# Design review: an antibody Fv against an HhH-GPD domain-containing protein

Target, an HhH-GPD domain-containing protein: MTDTIICISKDYINADDLVGLQEYFADLQESEFSSEPSWDYIFQKVYLHACLKKRATTAEWLIETVFPKLGAIQQIALRQIFSYGKHLLNHTNI

Starting Fv, numbered sequentially along each chain: VH: QVQLQQPGTELVNPGASLKMSCKTSGYTFRGYIMHWVKQTPGQGLEWIGAIRLNRGTTSYSQKFKGKATLTTDTSSSTAYMQLSSLTSEDSAVYYCARYDPTLNTYWGQGTSVTVSS VL: QIVLTQSPSSLAVSVGEKVTLSCKSSQSLLDDDDSSRMLAWYQQKSGRSPKLLLHWISIRNSGVPDRFTGSGSGTDFTLTISSVKAEDLAVYYCQQVSVPRMTFGGGTKLEIK

Predicted structure:
């Protein structure tokens, strides 16, 4: 479940398809899960991938729209990744 | 329970066009992608293209550009594929298929198209 | 664009034999962060639509017997049937999904002697 959501989200990011990713997340909100996905891990992997692929608008959307929906403890644990994400966005791929 | 309903058989003349349907039941027709797949004996499964159901945005295999046109009618939860300028090479079974957001897969039973000479 | 090449194109085996089917990708299915991408296996019996057997290389879909196993990474993937049953007569396809595109292998026809 968690890995499936990450894989599909990365496909939209690779295609530079923010609107597709937004609709996918809207459909996920209407979905029923047999076990709750790890949304903090999903956010981490998807956000860092958007940064790696230089999808600045998508990365910004994730921070502004998806991140606030996480629990407060998860938000605190994840804030440290934003400096690494900014580094990935601003540098030539290593 | 999600079901994809396709007409079973279409017999058409060479040179004509054919528009076939794929109707979704049991789930709200939203931002899912509907795929179309051609199957001929000996050639297996060929991806034709995909359409995003709520916006009508399409992607096509290069082989099927100009042959296939994908459309939707969201009010009836129906996706359509039109095949143009039919020849005997278009005789095949055509499936619609979709994934839900968690990659559970749903396939229609297929539309068998015969282009008579 | 990814091409999936399956081998053999067909084979015939007896009930109880082990079979291994190959699927090779023209490009690595590892992502930039070494995550595997989706590779699925489908079974199609004559006159039926394809049925999902495995997703994520090795994860069996609900109701799929444990005699079906998948393995591989990068470019080389296999489907193994540890003890073939008569009901396993089918064509087997590997599939890669890169939304919105799908890619299928050419298929392997399994016949039962």
């Amino acid at each position: 479940m968690t890995d499936t959501i990450i894989c599909i989200s990365k496909d939209y990011i690779n295609a530079d398809d923010l609107v597709g990713l937004q609709e996918y997340f809207a459909d996920l909100q209407e979905s029923e899960f047999s076990s709750e996905p790890s949304w903090d891990y999903i956010f981490q992997k998807v956000y860092l991938h958007a940064c790696l692929k230089k999808r600045a608008t998508t990365a910004e959307w994730l921070i502004e729209t998806v991140f606030p929906k996480l629990g407060a403890i998860q938000q605190i644990a994840l804030r440290q990744i934003f400096s690494y994400g900014k580094h990935l966005l601003n540098h030539t791929n290593i | 329970q999600v079901q994809l309903q396709q007409p079973g058989t279409e017999l058409v003349n060479p040179g004509a066009s054919l528009k076939m349907s794929c109707k979704t039941s049991g789930y709200t027709f939203r931002g899912y992608i509907m795929h179309w797949v051609k199957q001929t004996p000996g050639q297996g499964l060929e991806w034709i293209g995909a359409i995003r159901l709520n916006r009508g945005t399409t992607s096509y295999s290069q082989k099927f550009k100009g042959k296939a046109t994908l459309t939707t009618d969201t009010s009836s939860s129906t996706a359509y594929m039109q095949l143009s300028s039919l020849t005997s090479e278009d005789s095949a079974v055509y499936y619609c298929a979709r994934y839900d957001p968690t990659l559970n897969t749903y396939w229609g039973q297929g539309t068998s198209v015969t282009v008579s000479s | 664009q990814i091409v999936l090449t399956q081998s053999p194109s067909s084979l015939a085996v007896s009930v109880g034999e082990k079979v291994t089917l190959s699927c090779k990708s023209s490009q690595s299915l590892l992502d930039d962060d070494d995550s595997s991408r989706m590779l699925a296996w489908y079974q199609q019996k004559s006159g039926r639509s394809p049925k999902l057997l495995l997703h994520w290389i090795s994860i069996r879909n609900s109701g799929v017997p444990d005699r079906f196993t998948g393995s591989g990474s990068g470019t080389d993937f296999t489907l193994t049937i540890s003890s073939v049953k008569a009901e396993d007569l089918a064509v087997y396809y590997c599939q890669q999904v890169s939304v919105p595109r799908m890619t299928f292998g050419g298929g392997t026809k399994l016949e039962i002697k």

All structures and binding outcomes here were predicted by computation, not measured.

1. Changing T to G at heavy position 102, in CDR-H3, was predicted to weaken binding. The threonine had rested against target M1 and F33, whereas the variant could not be placed reliably. Losing the side chain or loosening the loop may have been responsible. The starting design remained the current lead.

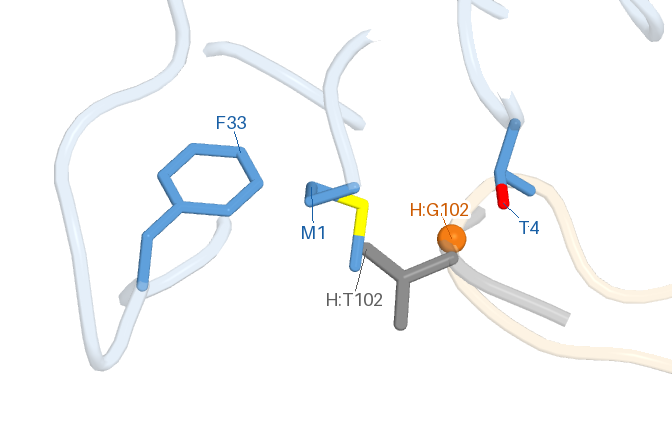
T to G at heavy position 102, with the old side chain gray, the new residue orange, and target M1, T4 and F33 blue. The close-ups each come from a single predicted structure, whose polar contacts are dashed; the discussion ignores those that don't recur across predictions.

2. A variant with R to H at heavy position 52 (CDR-H2), P to A at heavy position 101 (CDR-H3) and R to K at light position 37 (CDR-L1) performed about level with the current lead in modelling. Heavy H52 traded a salt bridge to target D17 for packing against E23, and light K37 lost the bridge to target D11. Heavy A101 held target Y24 and L28 but not D27. The contacts did not explain why these losses were tolerated, and nothing was carried forward.

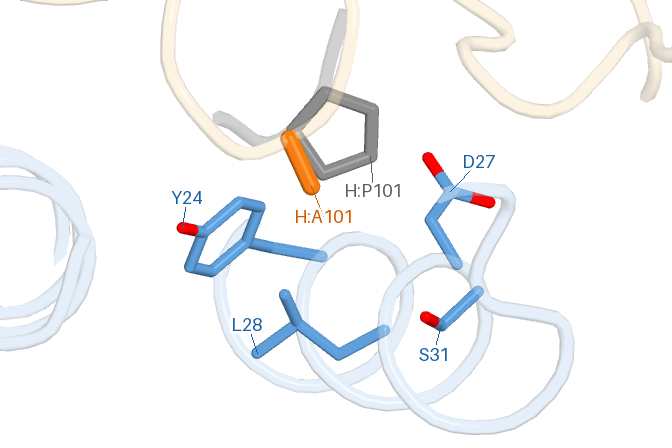
P to A at heavy position 101, with target Y24, D27, L28 and S31.

3. Predicted engagement strengthened with P to H at light position 100, in CDR-L3. Proline had made no lasting contact, while histidine lay against target Y12, A15 and D17 and hydrogen-bonded to D17. Light S98 also gained a hydrogen bond to target D11. A ring reaching this patch apparently outweighed packing lost at heavy R30, R55 and T102. The substitution was kept.

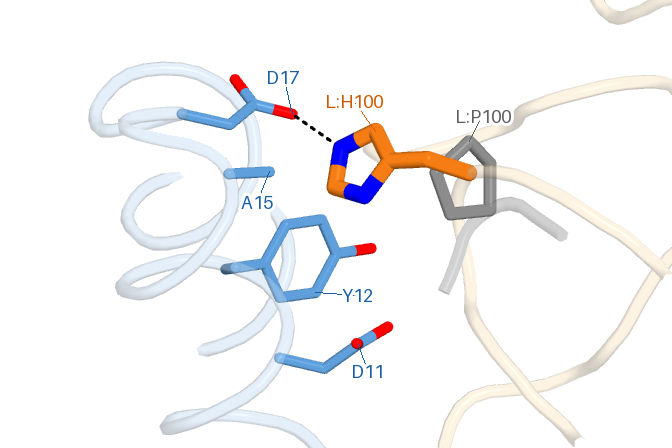
P to H at light position 100, with target D11, Y12, A15 and D17.

4. With F to Y at heavy position 29, in CDR-H1, the Fv was modelled as a better binder. Phenylalanine had only grazed target D27, but tyrosine packed against it, perhaps because a hydroxyl-bearing ring suited that polar surface. This variant became the current lead.

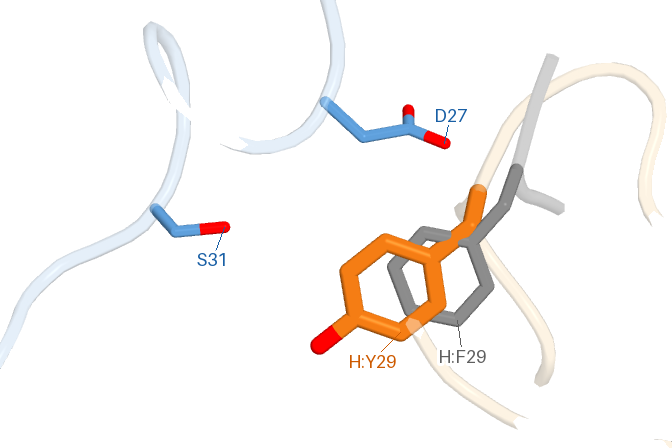
F to Y at heavy position 29, with target D27 and S31.

5. Next came R to T at heavy position 30 (CDR-H1), R to L at heavy position 52 and L to N at heavy position 103 (CDR-H3), which together hurt predicted binding severely. Heavy R30 had engaged target A26, D27 and E30, heavy R52 had formed salt bridges with target D17 and E23, and heavy L103 had covered target I8. No dependable pose emerged afterwards. Removing two positive charges facing acidic residues, along with a hydrophobic contact, was plausibly too much at once. The set was dropped.

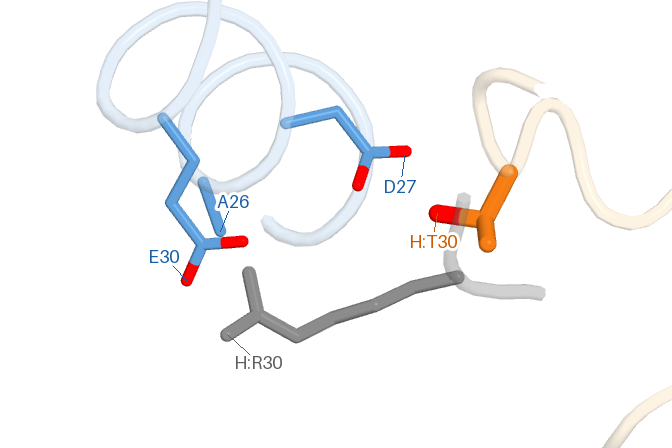
R to T at heavy position 30, laid onto the earlier design's pose, with target A26, D27 and E30.

6. For S to F at light position 36, in CDR-L1, the computed change in binding was a large decrease. Serine had brushed target C7, phenylalanine found no stable partner, and heavy R30 and P101 both lost packing against target D27. The bulky ring may have shifted how the whole Fv sat. Serine was retained.

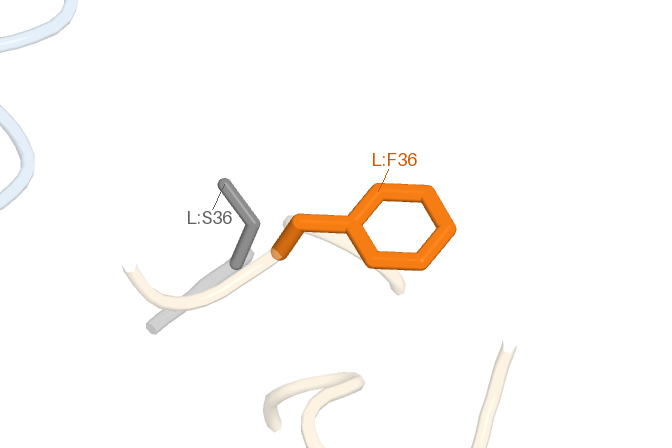
S to F at light position 36, with no target residue close enough to draw.

7. When D was changed to N at light position 31, in CDR-L1, the Fv was expected to bind less well. A marginal contact with target H49 disappeared, as did light D33's hydrogen bond to it and the packing of heavy R30 and P101 against target D27. Since the two side chains are similar in size, the charge may have helped position the loop. The current lead stood.

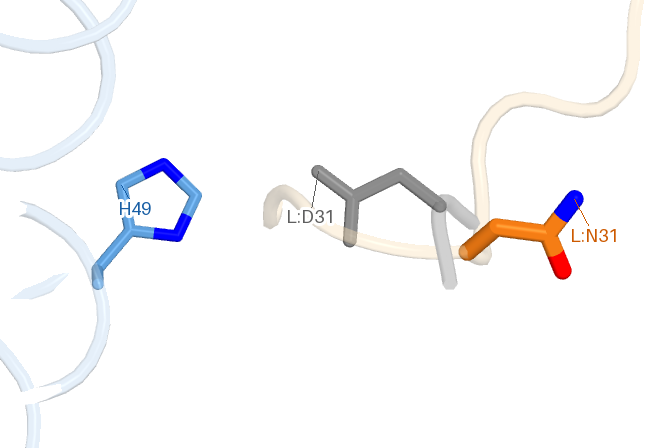
D to N at light position 31, with target H49.

8. The variant combining P to L at heavy position 101 and L to Y at heavy position 103 outperformed the current lead in prediction and replaced it. Heavy L101 preserved the backbone hydrogen bond to target Y24 and extended its packing from Y24 and D27 to L28. Heavy Y103 kept target I8, added T4 and hydrogen-bonded to D11. Light D32 gained contact with target L52, although some other light-chain contacts lapsed. Fuller coverage of the target's helices probably helped, but neither substitution was tested alone.

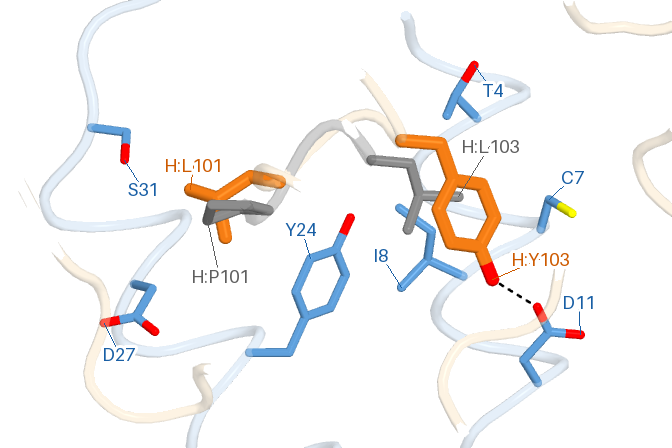
P to L at heavy position 101 and L to Y at heavy position 103, with target T4, I8, D11, Y24 and D27.

9. Modelled engagement held roughly steady with T to D at heavy position 57, in CDR-H2. Neither residue touched the target consistently, and light W56's loss of packing against target T4 had little apparent cost. The substitution was not kept.

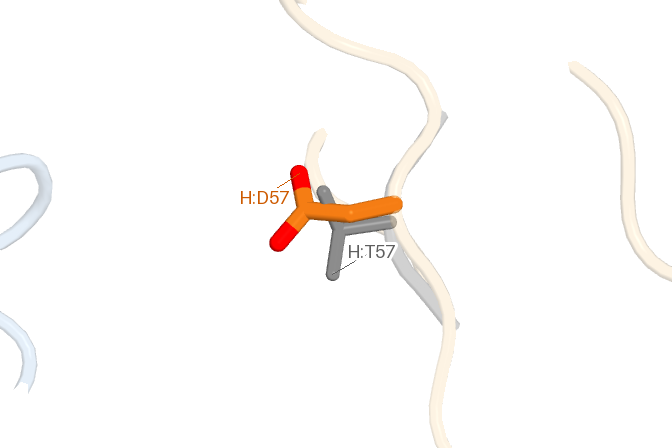
T to D at heavy position 57, with no target residue close enough to draw.

10. With Y to G at heavy position 32, I to F at heavy position 33 (both CDR-H1) and D to F at light position 34 (CDR-L1), the Fv was predicted to be a stronger binder. Heavy G32 skimmed target Y12, where tyrosine had made no persistent contact, and heavy F33 added a faint touch of target D17 to isoleucine's faint touch of Y12. Light position 34 stayed unengaged, and heavy R30 lost packing against target E23, A26 and D27. These contacts did not account for the gain. All three substitutions were carried forward.

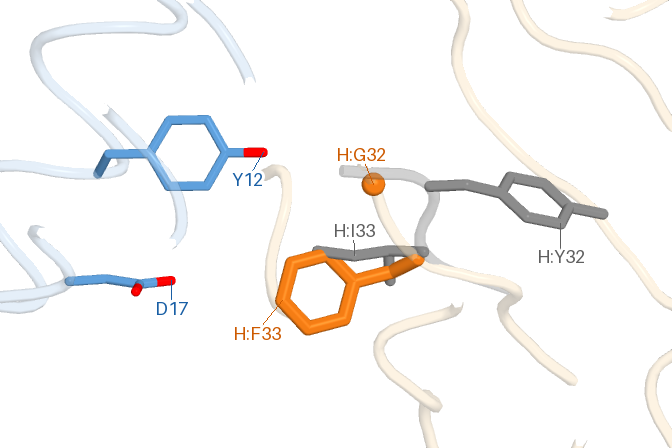
Y to G at heavy position 32 and I to F at heavy position 33, with target Y12 and D17.

11. T to D at heavy position 57 returned alongside T to R at heavy position 102, leaving predicted binding about the same. Arginine packed against target M1, where threonine had only grazed M1, T4 and I8, and heavy D57 again had no partner. Light D33 gained a salt bridge to target K45 while heavy Y103 lost target T4, so the changes may have cancelled. Neither substitution was adopted.

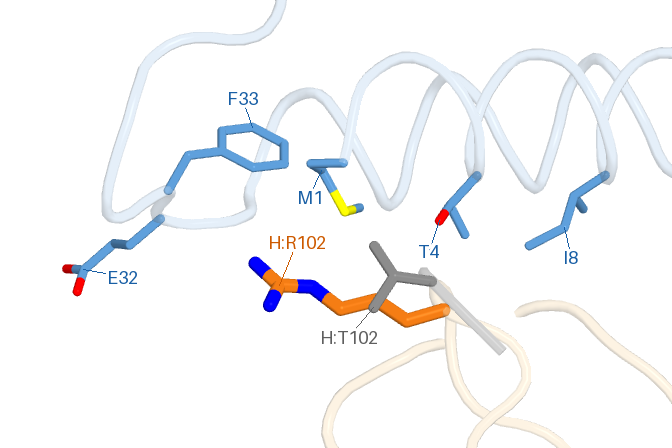
T to R at heavy position 102, with target M1, T4, I8, E32 and F33.

12. For G to T at heavy position 31 (CDR-H1), R to F at heavy position 52 and D to S at light position 31, the computed result was a steep fall in binding. Heavy T31 replaced a backbone hydrogen bond to target D27 with packing, and heavy F52 exchanged the salt bridge to target D17 for contact with E23 and Y24. Light S31 lost slight contacts with target K10, N14 and H49, while light D33 and S35 lost their bonds to target K10. The lost polar pairings probably mattered, though no single substitution could be blamed. All were discarded.

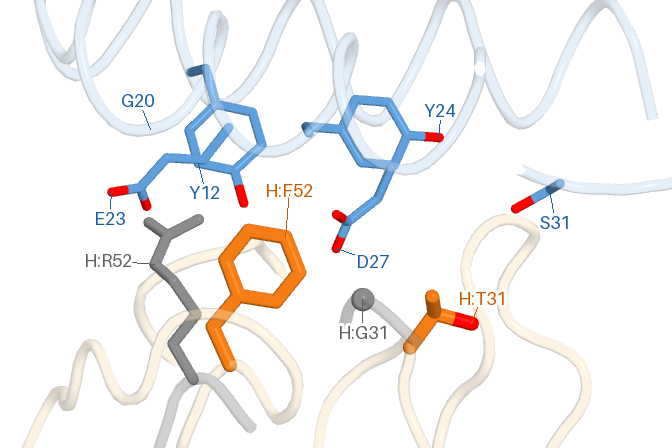
G to T at heavy position 31 and R to F at heavy position 52, with the old binder laid onto the new pose beside target E23, Y24 and D27.

13. Changing Y to F at heavy position 29 and F to P at heavy position 33 was expected to weaken binding. Heavy F29 packed against target Y12 and Y24 instead of D27, and heavy P33 lost the faint contacts with target Y12 and D17. This agreed with trial 4's preference for tyrosine, although proline may also have strained the loop. The current lead was unchanged.

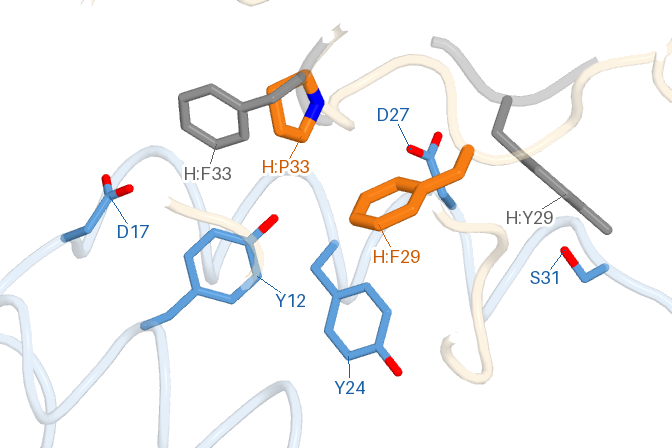
Y to F at heavy position 29 and F to P at heavy position 33, with target Y12, D17, Y24 and D27.

14. The variant with R to T at heavy position 55, in CDR-H2, was modelled as roughly on par with the current lead. Arginine had leaned on target V19 and threonine scarcely reached target E23, suggesting that this position contributed little. Arginine stayed.

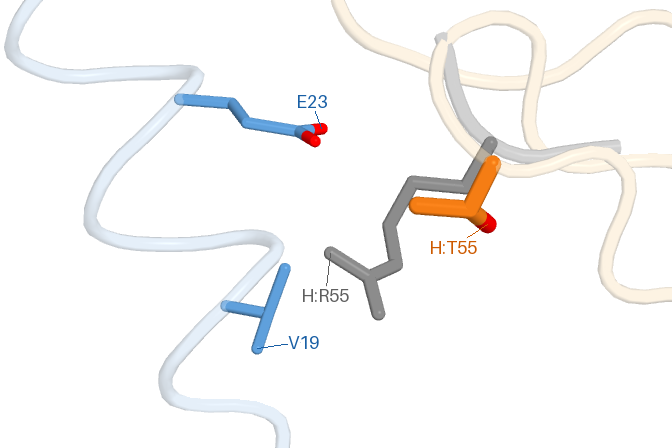
R to T at heavy position 55, with target V19 and E23.

15. Predicted engagement remained about level with Y to F at heavy position 103 and H to F at light position 100. Both rings kept their packing but lost their hydrogen bonds, to target D11 and D17 respectively. New contacts may have compensated, as light F100 reached target D11 and light V99 gained packing against target I8 and D11 plus a backbone hydrogen bond to D11. The pair was not kept.

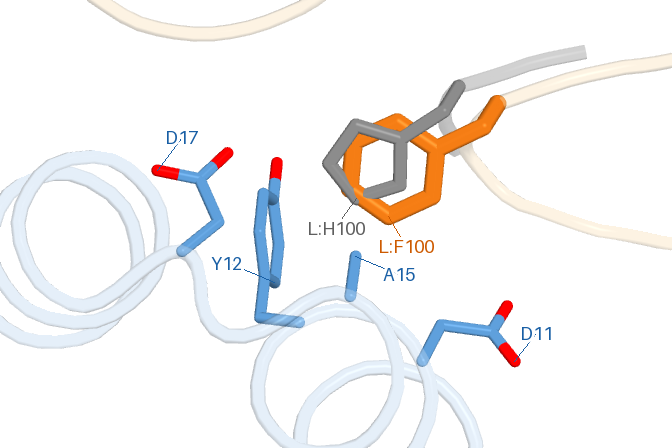
H to F at light position 100, with target D11, Y12, A15 and D17.

The best design came from trial 10 and was predicted to bind far better than the start. It carried heavy Y29, G32, F33, L101 and Y103, with light F34 and H100, and its interface was modelled with confidence.

Final Fv: VH: QVQLQQPGTELVNPGASLKMSCKTSGYTYRGGFMHWVKQTPGQGLEWIGAIRLNRGTTSYSQKFKGKATLTTDTSSSTAYMQLSSLTSEDSAVYYCARYDLTYNTYWGQGTSVTVSS VL: QIVLTQSPSSLAVSVGEKVTLSCKSSQSLLDDDFSSRMLAWYQQKSGRSPKLLLHWISIRNSGVPDRFTGSGSGTDFTLTISSVKAEDLAVYYCQQVSVHRMTFGGGTKLEIK

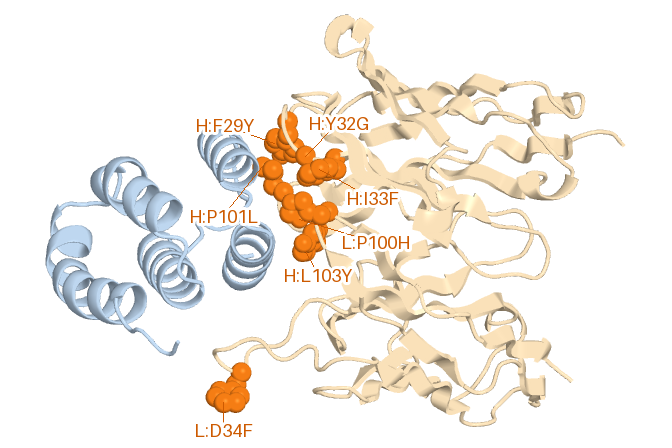
The final complex, with the target pale blue, the binder pale orange and side chains that differ from the start as orange spheres.

The predictions favored substantial side chains against the target's helices: leucine at heavy 101 against target Y24, D27 and L28, an aromatic ring at heavy 103 against target T4 and I8, and another at light 100 against target Y12 and A15. Those rings' hydrogen bonds appeared replaceable. Light W56, never varied, covered target T4 and C7.

Around this core, the predictions favored polar partners. Target D27 was met by tyrosine at heavy 29 and the backbone of heavy R30 and G31, target E23 by heavy N54, and target K10 by light D33 and S35. Heavy R52 paired with target D17, although histidine was tolerated there in one early combination. Heavy positions 55 and 57 appeared permissive.

The predictions argued against glycine at heavy 102, a bulky ring at light 36 and removing the charge at light 31. They also disfavored hydrophobic residues at heavy 52, proline at heavy 33 and asparagine at heavy 103, though these were seen only alongside other substitutions.